The target, a lipocalin-like domain-containing protein from Bacteroidota: MKRNALLGVMLVVVTSCTQTSKQNAQGDGQYETENNKNLLIGSWVEPNPINKNEVQGVTISNDGTAKSINMATLVYKKWWKEDGKLILVAESIGNGSSSLDTTKYEIIKLTDKELELKDRALTISYKKQ

The starting binder, a nanobody numbered sequentially along its chain: QVQLVESGGGSVQPGESLRLSCQASGRPILYYSMAWYRQAPGKQRELVARISFRGGTNYGDSAWGRFTISRDNTRNTVYLQMTSLNVEDTAVYYCNGVLYARSISSSDGDYWGRGTQVTVSS

Predicted starting complex, target first:
């Protein structure tokens, strides 16, 4: 009956060492910068200010292009990042004229589901679709 | 649903300045591209200045370098600062708003004021 000191096998379970976690101290900033770029990619929507059952917004693509969602008077063209800001180029159409607007947005919030942009007094709160 | 009311027009002498105001009510101008147009008697209406809902500006040839459009979204007001006025600037000046979010053909998206007279004469 004393054939197996399998208690030694239970000691192997303690090999769950805690030597995790030290190796990424220098790389975190670069990884987070690239991860933030990946987070921007996608379709971002806000409620339509006139018809709250509809959405409008922007699709941000990896190739540096941007595209409007459900907007005829603001036609996005391209995007990039500059000094931590989101730069958007759009054609603004209305009043019998148009202009090519380049806007530098402060990124106030960026998660996998939320994007909050600020340009002076204007704040835009997007949800990812 | 949006009502636009212009003010600040009047009679001035050549070389003087005026500031026009366009007060909006009913909806916030935050979502609108705003413009000033003018029409002199017997002439076609022409764009004077435009400001997009993001604040980008565009000027007609006759206004370039002399006029400045601005917006104050908290006061729901658009301004036209006019300097170095001359007799060719005599016209009725109209405020216009176009909703950025939808087609410009929507009845909720294109609004005009009744105008304010500017007269430049000695």
């Amino acid at each position: 009956m004393k054939r197996n000191a399998l208690l030694g096998v239970m000691l192997v379970v303690v090999t769950s060492c805690t030597q995790t976690s030290k190796q990424n101290a220098q790389g975190d900033g670069q990884y987070e910068t690239e991860n933030n770029k990946n987070l921007l990619i996608g379709s971002w929507v806000e409620p339509n200010p006139i018809n709250k059952n509809e959405v409008q917004g922007v699709t941000i693509s990896n190739d540096g292009t941007a595209k409007s969602i459900n907007m005829a008077t603001l036609v996005y063209k391209k995007w990039w990042k500059e000094d931590g800001k989101l730069i958007l180029v759009a054609e603004s159409i209305g009043n019998g004229s148009s202009s090519l607007d380049t806007t530098k947005y402060e990124i106030i919030k960026l998660t996998d589901k939320e994007l909050e942009l600020k340009d002076r007094a204007l704040t835009i709160s997007y949800k990812k679709q | 649903q949006v009502q636009l009311v212009e003010s600040g027009g009047g009679s001035v002498q050549p070389g003087e300045s005026l500031r026009l105001s366009c007060q909006a009510s009913g909806r916030p101008i935050l979502y609108y591209s705003m413009a000033w147009y003018r029409q002199a008697p017997g002439k076609q209406r022409e764009l004077v200045a435009r400001i997009s809902f993001r604040g980008g500006t565009n000027y007609g040839d006759s206004a370039w370098g002399r006029f400045t459009i601005s917006r104050d979204n908290t006061r729901n007001t658009v301004y036209l600062q006019m300097t170095s006025l001359n007799v060719e600037d005599t016209a009725v000046y109209y405020c216009n708003g176009v909703l950025y979010a939808r087609s410009i053909s929507s009845s909720d998206g294109d609004y005009w004021g009744r105008g304010t007279q500017v007269t430049v004469s000695s």

The site combined target strands, including S92 to G94 and S97 to K104, with loops around I50, T73 and N95. All three nanobody CDRs reached it. All structures and outcomes were computational predictions, and no change in binding was measured. Each candidate was compared with the template, the best design up to that point.

## Candidate 1

The substitutions were N to T at position 96 and R to N at position 102, both in CDR3. N96 had hydrogen-bonded to target N95, while R102 grazed the target around T73. The calculation disfavored the pair, and the template stayed. No reliable pose emerged to explain the loss.

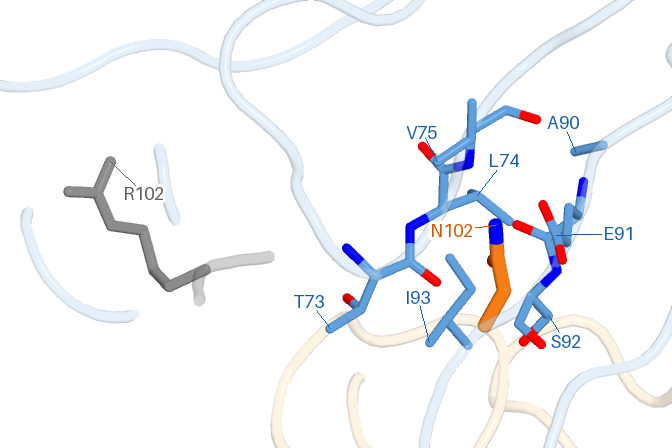
R to N at position 102, overlaid on the template's pose near target T73 and L74, with the old side chain gray, the new orange and target residues blue. Dashes in these pictures mark polar contacts in a single prediction; some don't hold up in repeat predictions, and the text doesn't count them.

## Candidate 2

This candidate changed S to T at position 52, which hydrogen-bonded to target D101, and V to T at position 98, which lay against target G94 and N95. A large predicted gain made it the template. T52 kept the bond, T98 stayed against G94, and binder Y31 gained contact with target I50. Threonine combines a hydroxyl with a strand-friendly branched shape, which may suit both positions, though neither was tested alone.

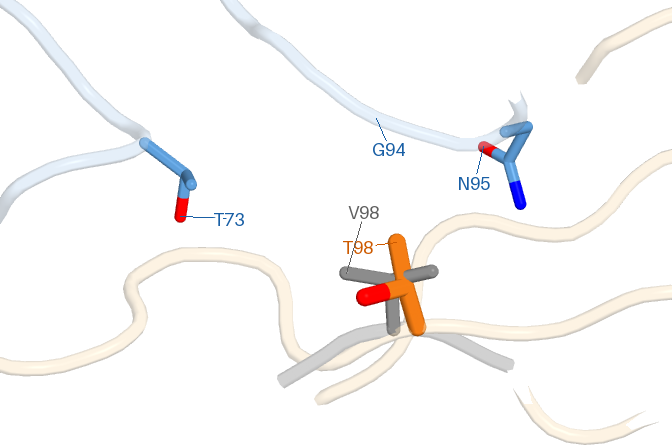
V to T at position 98, beside target T73, G94 and N95.

## Candidate 3

The only substitution was N to M at position 96, replacing an amide hydrogen-bonded to target N95. It brought a predicted loss and was dropped. Methionine still touched N95 but lost the bond, suggesting that polar pairing mattered more than contact alone.

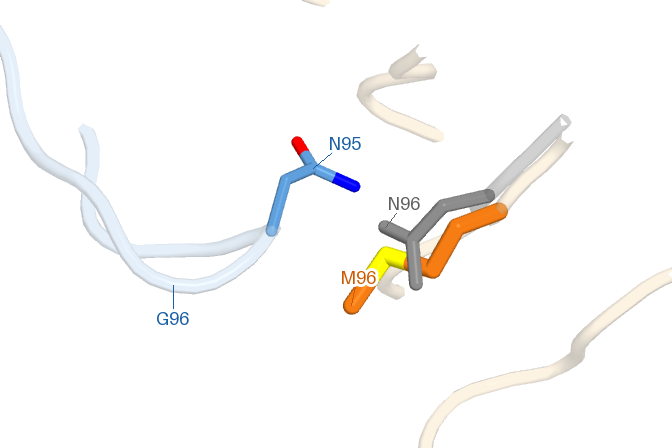
N to M at position 96, near target N95 and G96.

## Candidate 4

Two side chains shrank: F to L at position 53 and I to V at position 104. F53 had rested on target L74, and I104 on target N70, which its backbone also hydrogen-bonded. The calculation strongly disfavored the pair, leaving the template unchanged. Neither replacement kept a consistent contact, probably for lack of reach.

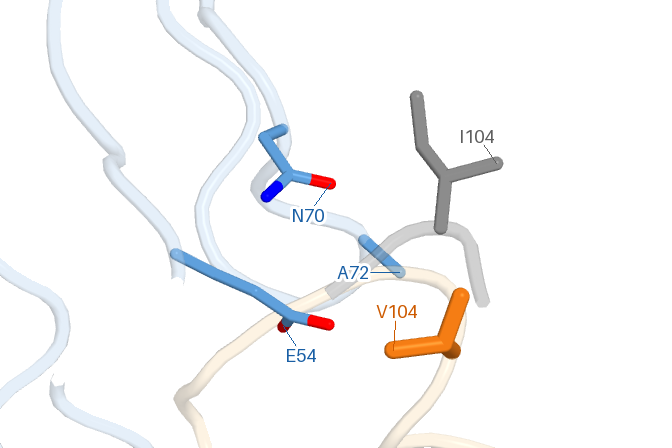
I to V at position 104, near target E54, N70 and A72.

## Candidate 5

Next came R to H at position 50, in CDR2. The arginine had hydrogen-bonded to target S92, G94, N95 and S99. The predicted loss was large, and R50 stayed. No trustworthy pose was found, but histidine is probably too short to reproduce that network.

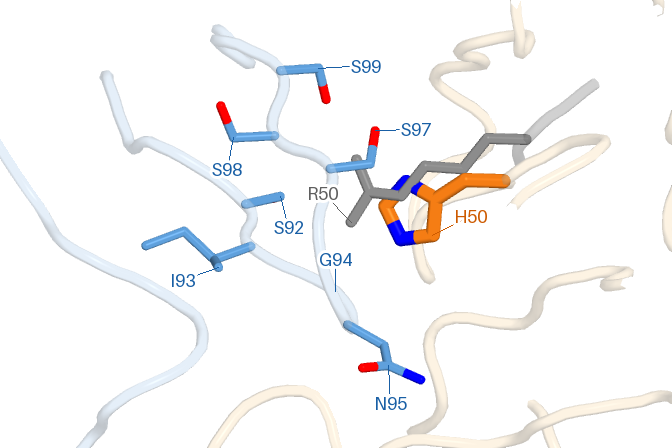
R to H at position 50, facing target S92, G94, N95 and S99.

## Candidate 6

R to W at position 54 accompanied N to M at position 96. R54 had formed a salt bridge with target D119 and a hydrogen bond to Y105, while N96 bonded to target N95. Strongly disfavored by the calculation, the pair was discarded. W54 lay against target L74, Y76 and A90 but lost the salt bridge. Since M96 alone had cost less, tryptophan probably added to the loss.

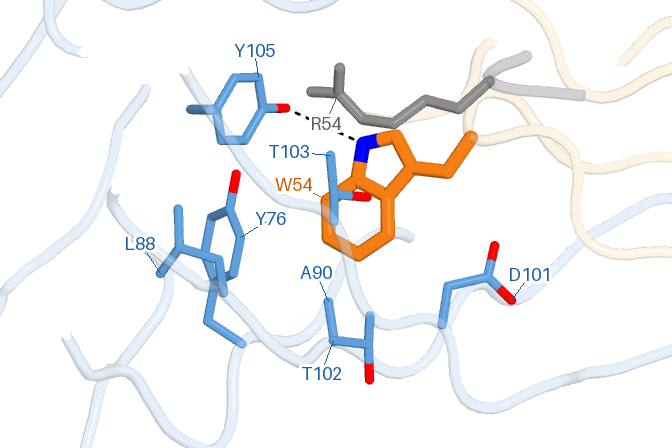
R to W at position 54, among target Y76, A90, T103 and Y105.

## Candidate 7

The substitutions were R to Q at position 27, G to S at position 56 and Y to N at position 111. Only R27 had a persistent contact, with target I50. The calculation favored the set, which became the template. Q27 kept that contact, N111 made none, and S56 hydrogen-bonded to target D101. The new bond is a plausible contributor, though it was not tested alone.

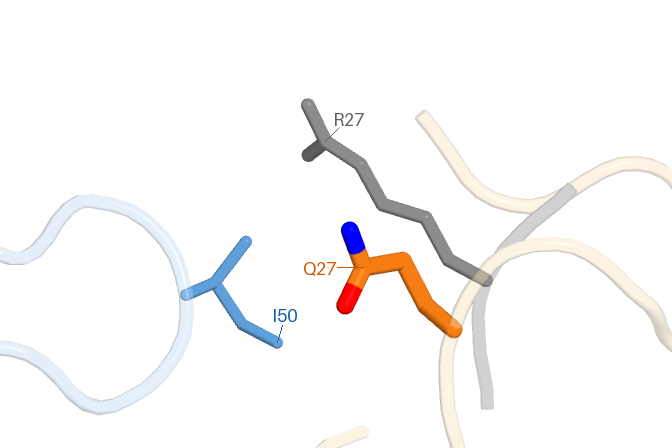
R to Q at position 27, beside target I50.

## Candidate 8

Here the change was L to S at position 99. The leucine had touched target I50, with its backbone bonded to T73. A predicted gain followed, and serine was carried forward. It kept the backbone bond but left I50, while binder Y100 and A101 traded contacts to settle against target M71 and P49, respectively. The smaller side chain may have let CDR3 seat better.

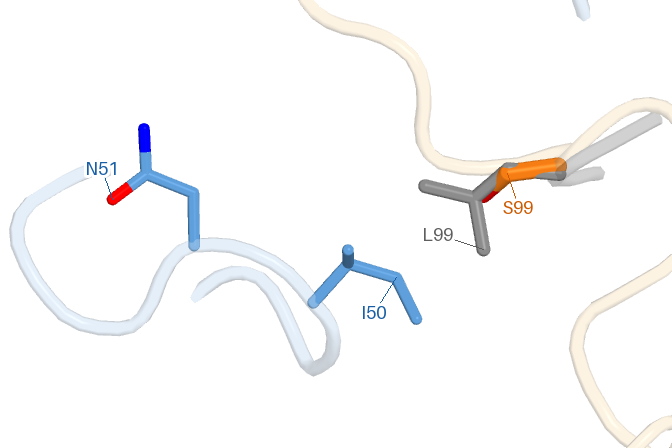
L to S at position 99, near target I50 and N51.

## Candidate 9

This candidate combined L to Y at position 30, Y to P at position 100 and A to V at position 101. L30 had brushed target L122, Y100 had covered target M71 and L74, and A101 had met target N48 and P49. The result was a large predicted loss, so the template stood. The pose shifted, and although Y30 gained hydrogen bonds, P100 left L74 and V101 lost the backbone bond to N48. A reshaped CDR3 may have been responsible.

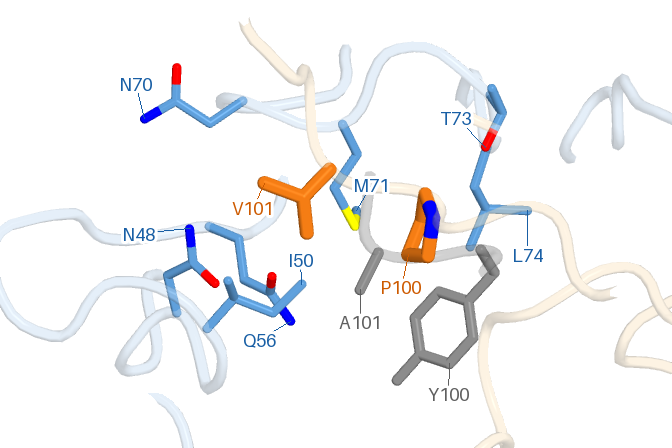
Y to P at position 100 and A to V at position 101, near target N48, M71 and L74.

## Candidate 10

R to E at position 102 reversed a charge. R102 had lain against target T73, with backbone bonds to A72 and T73. The calculation strongly disfavored glutamate, and arginine remained. The binder shifted, E102 had no lasting contact, and binder I104 lost target N70. Negative charge may be unwelcome here, though no lost salt bridge explains it.

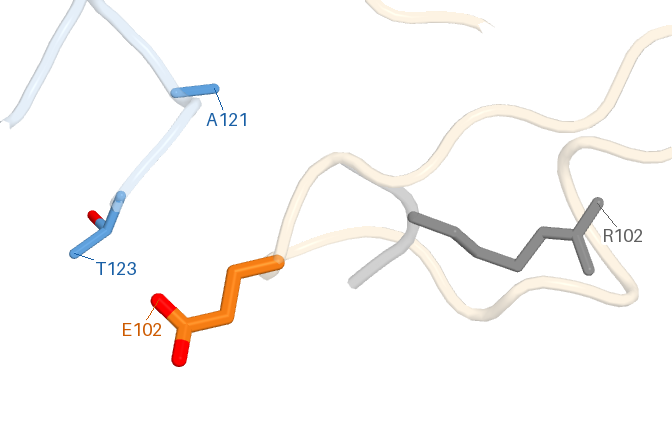
R to E at position 102, with the old binder overlaid on the new pose, near target A121 and T123.

## Candidate 11

S to R at position 56 came with A to T at position 101. S56 had bonded to target D101, while A101 touched target P49 and bonded through its backbone to N48. With a predicted gain, this became the template. R56 lay against D101 and bonded to the target's L100 backbone, and T101 added contact with target Q56. Longer reach may have helped at either position.

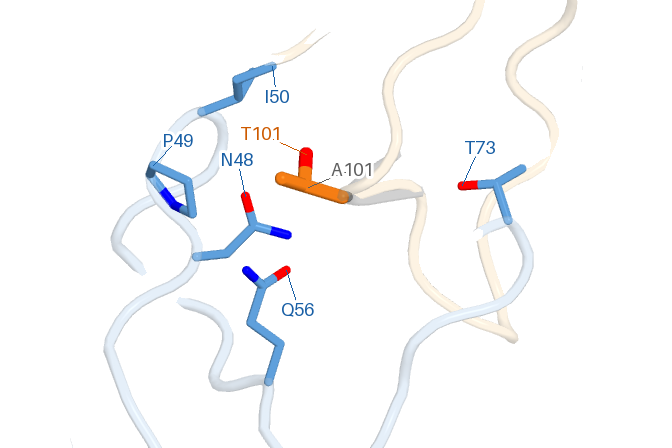
A to T at position 101, beside target N48, P49 and Q56.

## Candidate 12

The changes were F to Y at position 53, N to G at position 96 and R to K at position 102. The old residues had engaged target L74, N95 and A72/T73, respectively. This set was disfavored by the calculation and set aside. Y53 and K102 preserved their contacts, but G96 and binder R50 no longer bonded to N95, a likely source of the loss.

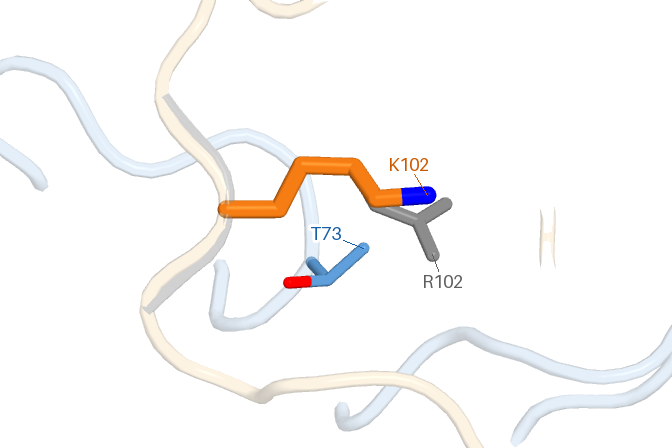
R to K at position 102, beside target T73.

## Candidate 13

S to M at position 103 joined D to M at position 110. S103 had hydrogen-bonded to target E54, and D110 to the target's N95 backbone. A large predicted loss left the template in place. Both methionines touched the target without those bonds, suggesting that bulk could not replace polar pairing.

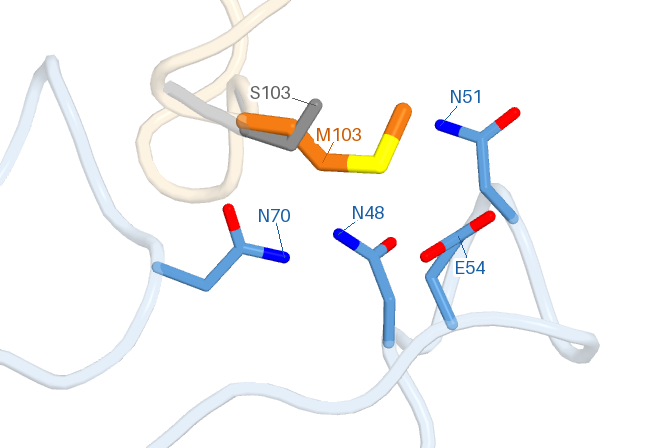
S to M at position 103, near target N51, E54 and N70.

## Candidate 14

This set comprised R to Q at position 50, N to G at position 96 and S to A at position 103. R50 had bonded across target S92 to S99, N96 to target N95, and S103 to target E54. The calculation strongly disfavored it, and nothing was retained. Q50 bonded only to target S97, while G96 and A103 made glancing contact. The lost bonds probably explain the result, though their shares are unknown.

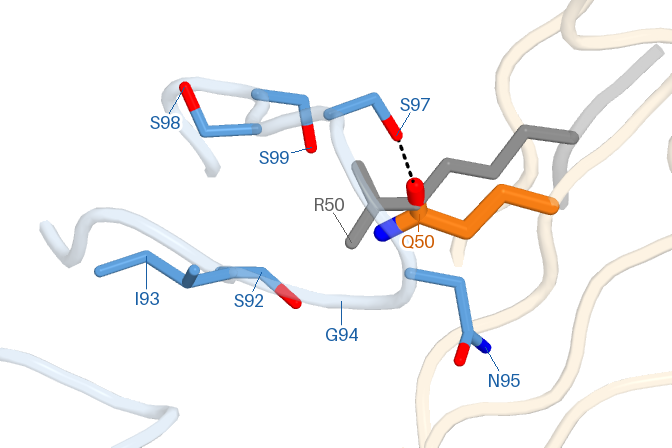
R to Q at position 50, facing target S92, N95 and S97.

## Candidate 15

The substitutions were N to T at position 96, Y to F at position 100 and R to K at position 102. The originals had met target N95, M71/L74 and A72/T73, respectively. A predicted loss kept the template unchanged. F100 and K102 held their contacts, whereas T96 lost the N95 bond, again pointing to position 96.

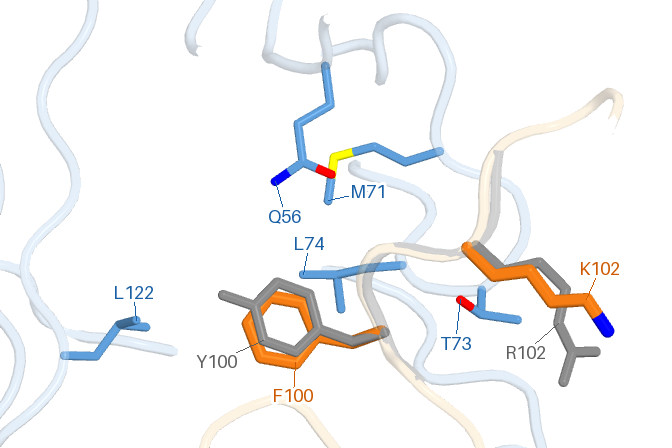
Y to F at position 100 and R to K at position 102, near target M71, T73 and L74.

## What this target wants

The best design was candidate 11, a large predicted gain over the start: QVQLVESGGGSVQPGESLRLSCQASGQPILYYSMAWYRQAPGKQRELVARITFRGRTNYGDSAWGRFTISRDNTRNTVYLQMTSLNVEDTAVYYCNGTSYTRSISSSDGDNWGRGTQVTVSS

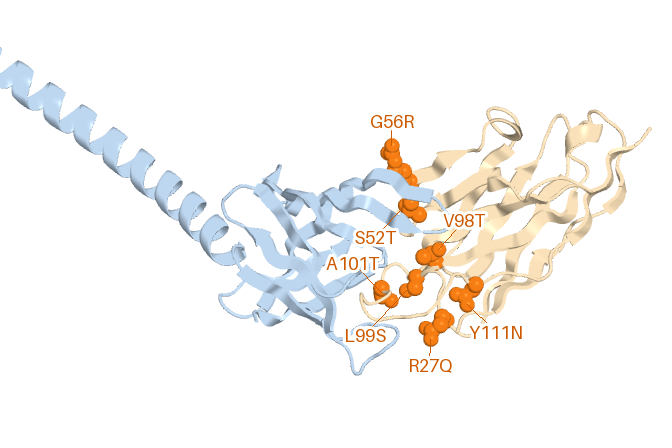
The final complex, target pale blue and binder pale orange, with side chains that differ from the start as orange spheres.

The predictions favor a polar network around target N95, built from binder R50, N96, T98 and D110. They favor R54 opposite target D119, T52 and R56 near target D101, and S103 facing target E54. Along the target's N70 to L74 stretch, they favor aromatics at binder positions 53 and 100, isoleucine at 104 and arginine at 102, with small polar residues at 99 and 101. Many of these preferences rest on combined substitutions.

The calculations argue against shortening R50, replacing N96, placing negative charge at binder position 102, or trading hydrogen bonds and salt bridges for hydrophobic bulk.